The binder covers a patch of the target where a largely nonpolar helical face lies beside the edge of a β-strand. The target is a polymerase nucleotidyl transferase domain-containing protein from Brevundimonas, possibly just one domain of it, and the binder is a nanobody. All structures and binding effects here come from computation, not measurement.

Target sequence: MDRPQTLLDQALAAVREERPTARALGVELIGIVGSVARGEARADSDVDIVYDVVGRPTLFDLGAIVVELEDRLGRPVDLIGREAMKPDRWAYMGRDLVVA

Starting nanobody: QVQLQESGGGLVQAGGSLRLSCAASRSLGEKHHLNWYRQPPGMQRELVATIDDDGITQYADSVKGRFTISRDRARNTVYLQMNSLKPEDTGVYYCNALLMDLEQFSVSSYWGQGTQVTVSS

The two are predicted to dock like this:
Amino acid sequence: MDRPQTLLDQALAAVREERPTARALGVELIGIVGSVARGEARADSDVDIVYDVVGRPTLFDLGAIVVELEDRLGRPVDLIGREAMKPDRWAYMGRDLVVA
Amino acid sequence: QVQLQESGGGLVQAGGSLRLSCAASRSLGEKHHLNWYRQPPGMQRELVATIDDDGITQYADSVKGRFTISRDRARNTVYLQMNSLKPEDTGVYYCNALLMDLEQFSVSSYWGQGTQVTVSS
């Protein structure tokens, strides 16, 4: 029963584990988009993680969340704020969303 | 993509000083934080100092009053002046940039390779 975890599986787990800490900083981590969500990630692909603002996080707070997620995943992470994104772009990008 | 290159590390006696530099491969844009982290032997990496795009600085309590972060925007370089060094300041020092992409509204983190600082008693 020991199948290899996919990068998507790992990313979803990292989001779930970080969610309480992020929420304390005013950030709600939602899920994964991009090449990882589509199963198209390469060895050098970033993990694109979607968030909403539920408080008043600073850029430093967002950066701390990025760094922790990178430590958990061993690869680069981008945090993507869907609420600030133009609706047309989110309608397109969000089609890949895998909610954690 | 941003590439960061640290320099200025070395061996120094307690009470001495070092100045670390970190050169960025390009301008960092309007919204960013530049950070220095350090990783002491056998320990987790810890934040040392930060400077934001407005020039506002913050420091870990353990280095406050001894370390100064600054930058030269023309050279795309951030500095860490480390004075009154103690053996507990020993570790690998990493430059880190947090960038917000205003078109995609994303936050990304970039790291240098690190520079060794060793403070002997």
């Amino acid at each position: 029963m020991d199948r290899p975890q996919t990068l998507l599986d790992q990313a979803l787990a990292a989001v779930r584990e970080e969610r309480p800490t992020a929420r304390a900083l005013g950030v709600e981590l939602i899920g994964i988009v991009g090449s990882v969500a589509r199963g198209e990630a390469r060895a050098d692909s970033d993990v694109d993680i979607v968030y909403d603002v539920v408080g008043r996080p600073t850029l430093f707070d967002l950066g701390a969340i990025v760094v922790e997620l990178e430590d958990r995943l061993g690869r680069p992470v981008d945090l993507i704020g869907r609420e600030a994104m133009k609706p047309d772009r989110w309608a397109y990008m969000g089609r890949d969303l895998v909610v954690a | 993509q941003v590439q960061l290159q640290e320099s200025g590390g070395g061996l120094v006696q307690a009470g001495g000083s070092l100045r670390l530099s970190c050169a960025a491969s390009r301008s960092l844009g309007e919204k960013h934080h530049l950070n220095w982290y350090r990783q002491p032997p056998g320990m987790q990496r810890e934040l040392v100092a930060t400077i934001d795009d407005d020039g506002i600085t913050q420091y870990a309590d353990s280095v406050k009053g001894r370390f100064t972060i600054s930058r030269d925007r023309a050279r795309n370089t951030v500095y860490l002046q480390m004075n009154s060094l103690k053996p507990e300041d020993t570790g690998v020092y990493y430059c880190n940039a947090l960038l917000m992409d205003l078109e995609q509204f994303s936050v990304s983190s970039y790291w240098g390779q690190g520079t060794q600082v060793t403070v002997s008693s």

Numbering runs sequentially along each chain, without an antibody numbering scheme. The target's helical face presents Leu59, Phe60, Leu62, Gly63, Val66 and Val67, and the strand carries Asp78 to Gly81. The nanobody reaches both with its CDR3 loop, while CDR1 and framework residues add contacts on the helix. Each step makes one mutation in the working design, the best so far.

## Step 1: position 33

With histidine 33 to phenylalanine, the binder is predicted to grip the target about as well as before. In CDR1, His33 rests against the target's Leu59 and Phe60, and Phe33 does the same. A less polar ring seems to add little, so histidine stays.

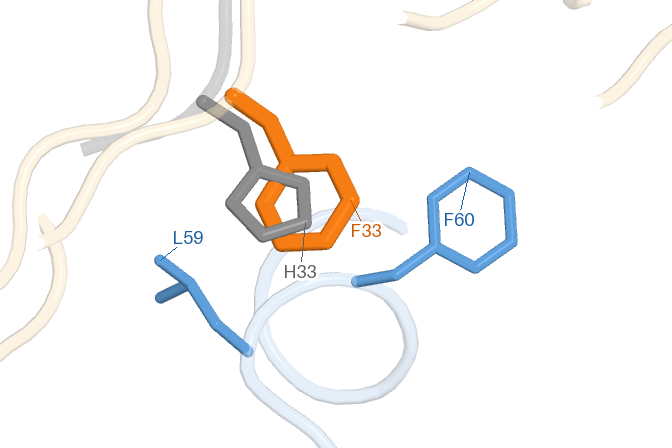
Histidine 33 to phenylalanine beside Leu59 and Phe60, with the old side chain gray, the new one orange and target residues blue. Only one of the repeated predictions is pictured each time, with dashes for its possible hydrogen bonds; some don't hold up in repeat predictions, and the text doesn't count them.

## Step 2: position 105

In simulations, the phenylalanine 105 to valine variant is predicted to bind as favorably as the working design. Both CDR3 residues form a backbone hydrogen bond with the target's Gly81 and touch Ala84, and valine also packs against Gly81. The ring appears dispensable, but with no gain, Phe105 remains.

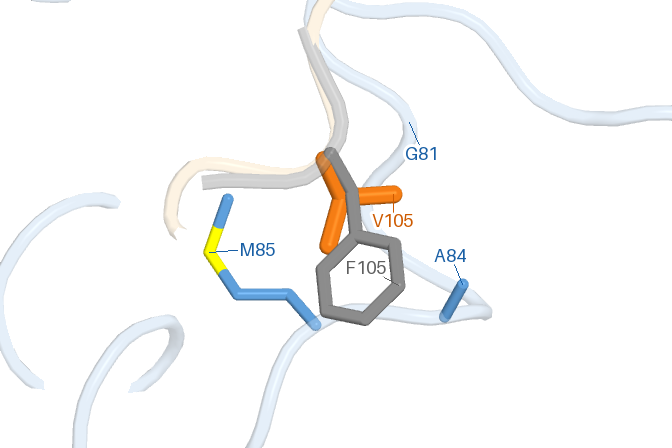
Phenylalanine 105 to valine, with target Gly81, Ala84 and Met85.

## Step 3: position 108

Taken alone, serine 108 to tyrosine is expected to leave binding about as tight. In CDR3, Ser108 hydrogen-bonds to the target's Asp78. Tyrosine packs against that residue instead, and the binder's Val107 loses contact with target Leu59. The new packing may offset these losses, and serine is kept.

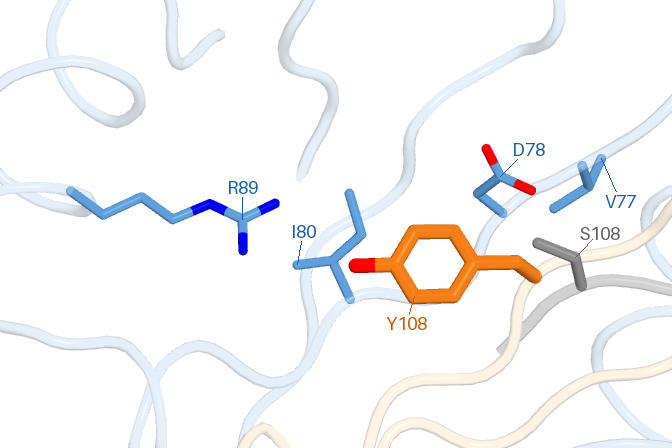
Serine 108 to tyrosine, with target Val77, Asp78, Ile80 and Arg89.

## Step 4: position 106

The predicted outcome of serine 106 to alanine is no change in target engagement. Either side chain at this CDR3 position lies against the target's Ile80, which suggests that the hydroxyl contributes little. The working design is unchanged.

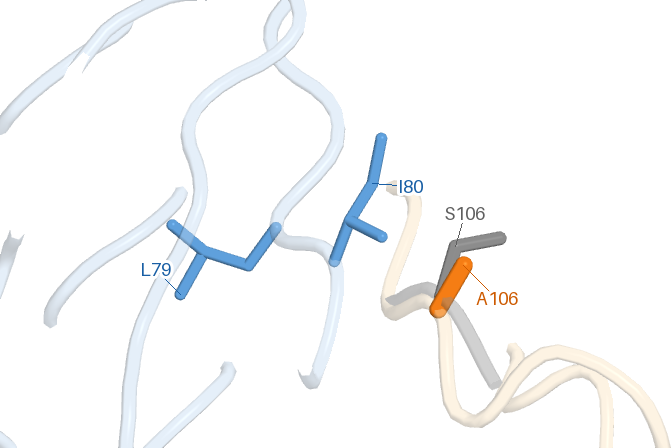
Serine 106 to alanine, with target Leu79 and Ile80.

## Step 5: position 107

With valine 107 to glutamate, the modelled grip is far worse. Val107, in CDR3, nestles among the target's Leu59, Leu62 and Val66 and makes a backbone hydrogen bond with Leu79. The variant has no reliable pose, so its contacts are unknown, but burying a charge among these hydrocarbon side chains is probably costly. Valine stays.

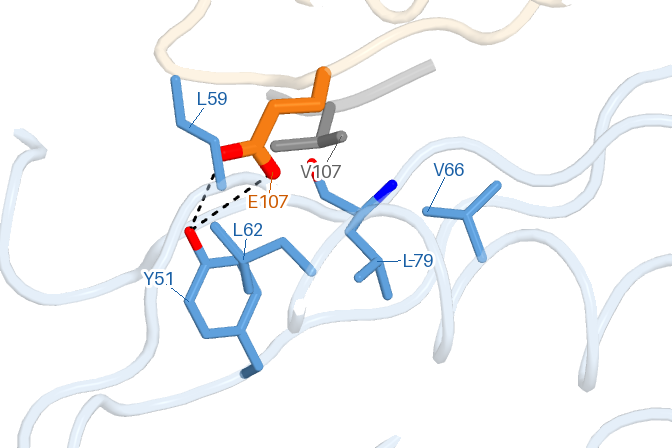
Valine 107 to glutamate, with target Tyr51, Leu59, Leu62, Val66 and Leu79.

## Step 6: position 107

The valine 107 to aspartate variant is computed to bind far less favorably than the working design. The complex again cannot be modelled with confidence, and the mutation is dropped. A shorter acid presumably meets the same problem: it must shed water to enter a nonpolar pocket that offers little in return.

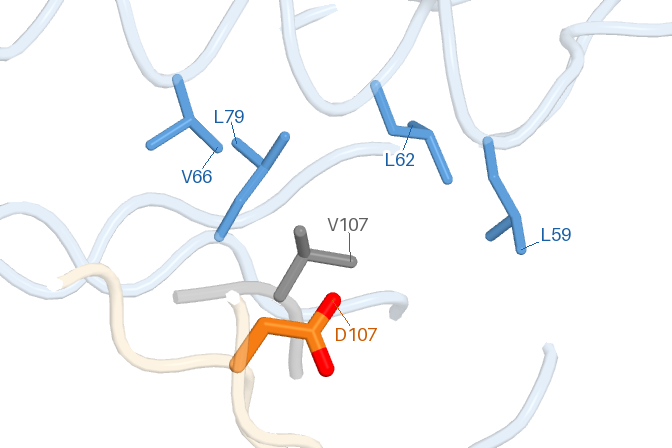
Valine 107 to aspartate, with target Leu59, Leu62, Val66 and Leu79.

## Step 7: position 106

By prediction, the serine 106 to asparagine variant may well bind as tightly as the working design. Asparagine keeps serine's contact with the target's Ile80, and its amide finds no new partner. The position seems tolerant of a somewhat larger polar group, and Ser106 remains.

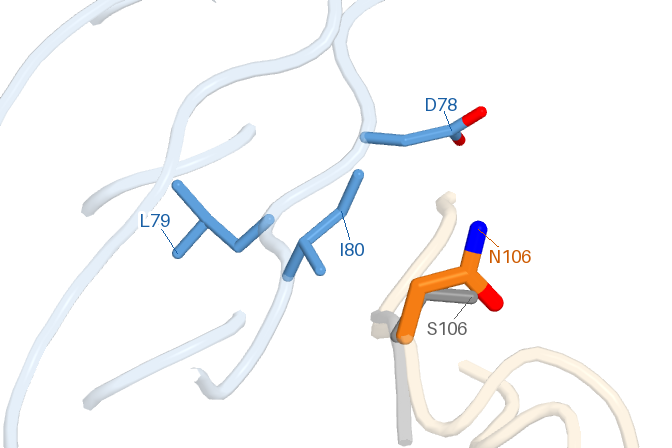
Serine 106 to asparagine, with target Asp78, Leu79 and Ile80.

## Step 8: position 107

For valine 107 to threonine, the computed outcome is a loss of engagement, though smaller than with the acids. No dependable pose emerges, and valine is retained. Threonine has nearly valine's shape, with a hydroxyl replacing one methyl group, so the target's pocket appears to disfavor even uncharged polarity.

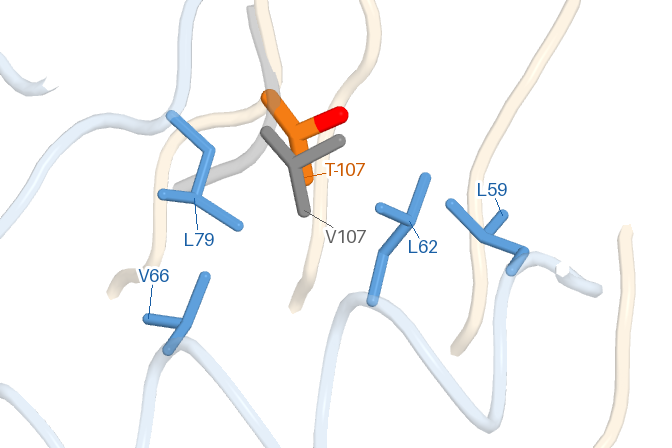
Valine 107 to threonine, with target Leu59, Leu62, Val66 and Leu79.

## Step 9: position 105

With phenylalanine 105 to alanine, the binder is predicted to grip far better, and this becomes the working design. Alanine keeps the backbone bond to the target's Gly81 and the contact with Ala84, and now reaches Met85. Elsewhere, the binder's Ser106 eases away from Ile80, and its Val107 from Val66. A lone methyl group may let the loop settle in a way that neither phenylalanine nor branched valine allows.

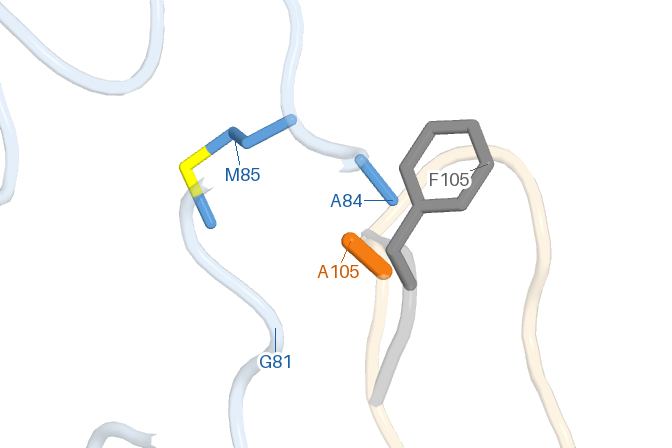
Phenylalanine 105 to alanine, with target Gly81, Ala84 and Met85.

## Step 10: position 105

In simulations, the alanine 105 to glutamine variant is predicted to bind less favorably than the working design. Glutamine preserves the interactions with the target's Gly81 and Ala84 but gives up Met85. This supports the idea that the site suits a very small side chain, and Ala105 is carried forward.

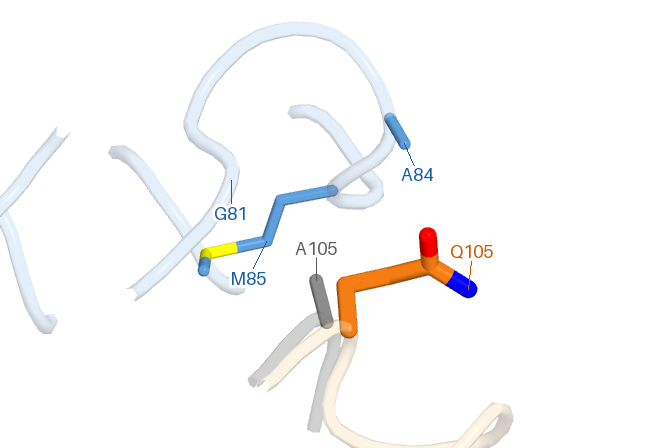
Alanine 105 to glutamine, with target Gly81, Ala84 and Met85.

## Step 11: position 106

On its own, serine 106 to proline is expected to make binding far weaker. Ser106 now only grazes the target's Leu79 and Ile80, yet the variant yields no trustworthy pose and is discarded. The likely cause is the backbone: proline restricts its geometry and lacks an amide hydrogen, and both neighbors, Ala105 and Val107, bond to the target's strand.

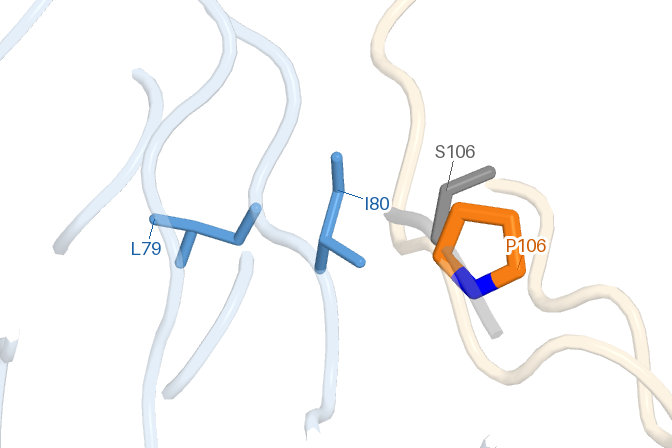
Serine 106 to proline, with target Leu79 and Ile80.

## Step 12: position 107

Valine 107 to leucine brings no change in predicted engagement. Leucine keeps the contacts with the target's Leu59 and Leu62 and the backbone bond to Leu79. It also reaches Val66, while the binder's Met100 loses touch with Leu59. The pocket seems to accept either aliphatic residue, and valine stays.

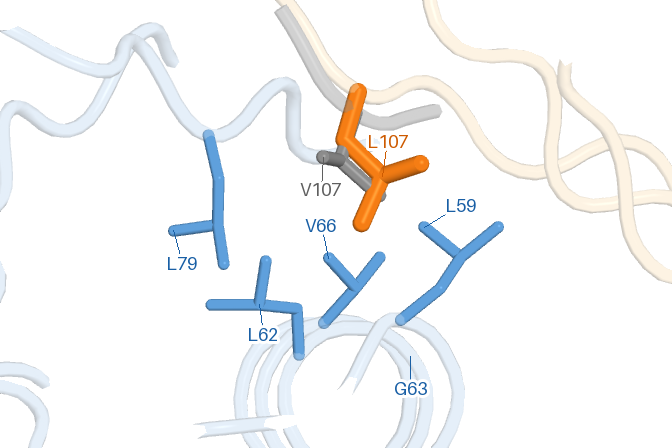
Valine 107 to leucine, with target Leu59, Leu62, Gly63, Val66 and Leu79.

## Step 13: position 98

With leucine 98 to isoleucine, the computed grip is far better, and the mutation joins Ala105 in the working design. In CDR3, Leu98 lies against the target's Gly63, and isoleucine touches Leu59 as well. The binder's Val107 regains Val66 and its Ser109 hydrogen-bonds to Glu70, although its Thr50 loses a contact with Phe60. The two isomers differ in where they branch, so a better fit to the helix is the likely explanation.

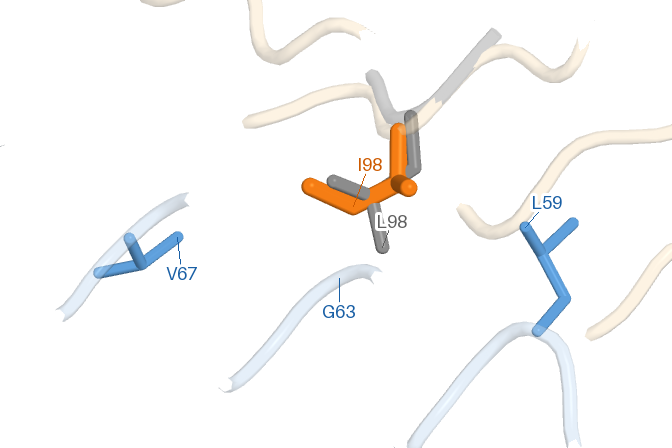
Leucine 98 to isoleucine, with target Leu59, Gly63 and Val67.

## Step 14: position 106

The serine 106 to threonine variant matches the working design in predicted binding. Both residues merely brush the target's Leu79 and Ile80, so the extra methyl group apparently has little to do. Serine is kept.

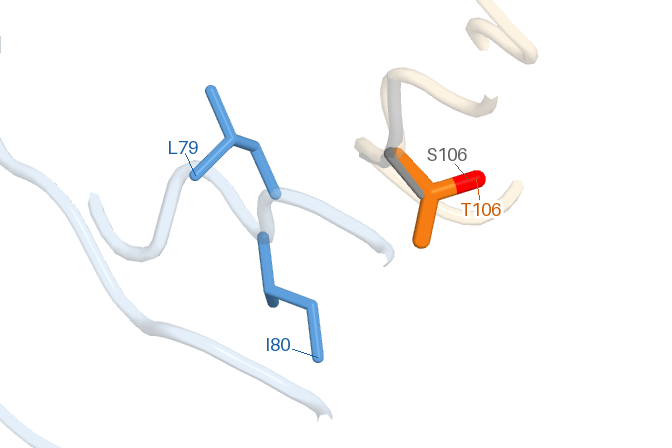
Serine 106 to threonine, with target Leu79 and Ile80.

## Step 15: position 58

Taken alone, the glutamine 58 to lysine variant is predicted to bind about as tightly as the working design. Gln58, in CDR2, has no lasting contact with the target, and lysine only skims Phe60. The new charge finds no acidic partner, and the mutation is not adopted.

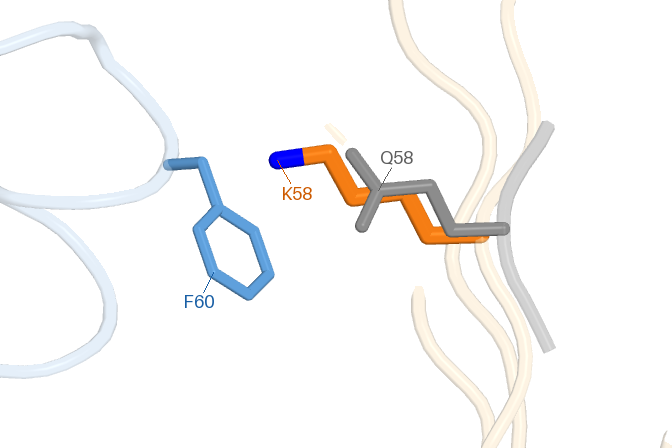
Glutamine 58 to lysine, with target Phe60.

## Step 16: position 54

The modelled outcome of aspartate 54 to glutamate is no change in engagement. Neither acid at this CDR2 position touches the target consistently. The binder's Thr50 regains its contact with target Phe60, to no evident benefit, and Asp54 remains.

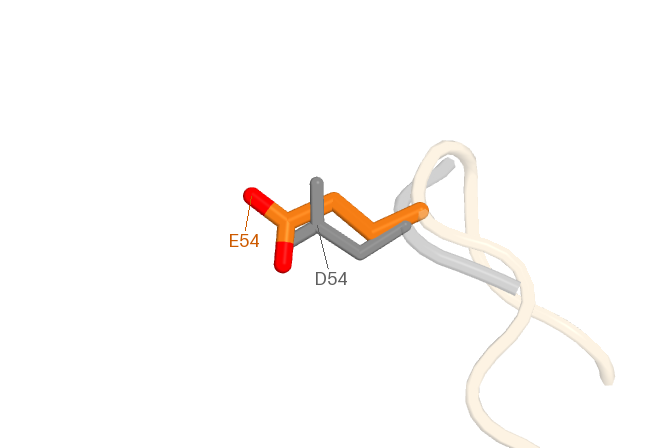
Aspartate 54 to glutamate, with no target residue near enough to be drawn.

## Step 17: position 33

With histidine 33 to valine, the binder is predicted to grip better, and the mutation is kept. Valine touches the target's Leu59 and Phe60 just as histidine does, so the contacts do not explain the gain. A compact nonpolar group may fit better than a ring, though phenylalanine was tried in an earlier working design.

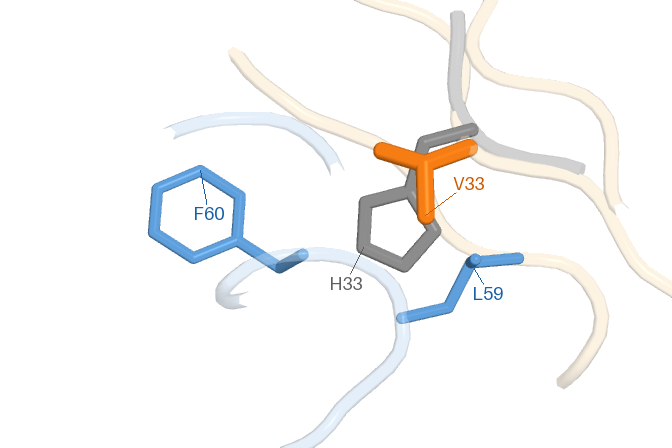
Histidine 33 to valine, with target Leu59 and Phe60.

## The resulting design

The best design carries Val33, Ile98 and Ala105. It is predicted to bind far better than the starting nanobody, and its interface is modelled with confidence.

Final nanobody: QVQLQESGGGLVQAGGSLRLSCAASRSLGEKHVLNWYRQPPGMQRELVATIDDDGITQYADSVKGRFTISRDRARNTVYLQMNSLKPEDTGVYYCNAILMDLEQASVSSYWGQGTQVTVSS

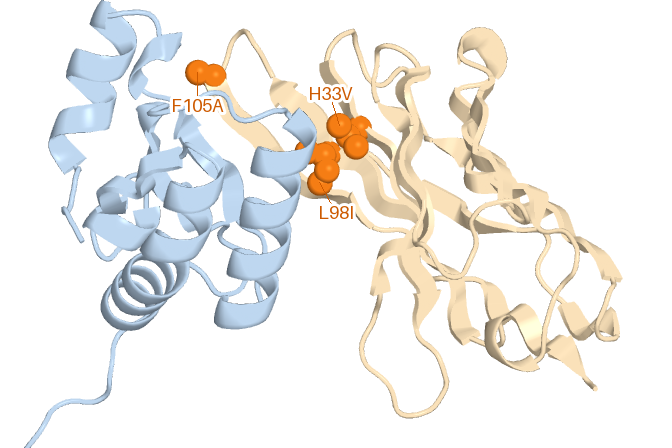
The final complex, with the target pale blue, the binder pale orange and the mutated side chains as orange spheres.

## What this target wants

On the target's helix, the predictions favor well-fitted aliphatic side chains from the binder: valine at 33 against Leu59 and Phe60, isoleucine at 98 against Leu59 and Gly63, and valine or leucine at 107 among Leu59, Leu62 and Val66. Along the strand, they favor backbone hydrogen bonds from binder positions 105 and 107 to Gly81 and Leu79, with a small alanine at 105 beside Ala84 and Met85.

The final model also has polar links from binder to target: Arg45 to Asp71, Glu103 to Lys86, Gln104 to Arg89 and Ser108 to Asp78. Binder residues Leu47, Thr50, Met100 and Trp111 add packing on the helix. Of all these, only Ser108 was varied, and tyrosine did about as well there. Positions 54 and 58 seem indifferent to the changes tried, and 106 accepts several small residues.

The predictions argue against a polar or, above all, acidic side chain at 107, proline at 106, and side chains larger than alanine at 105.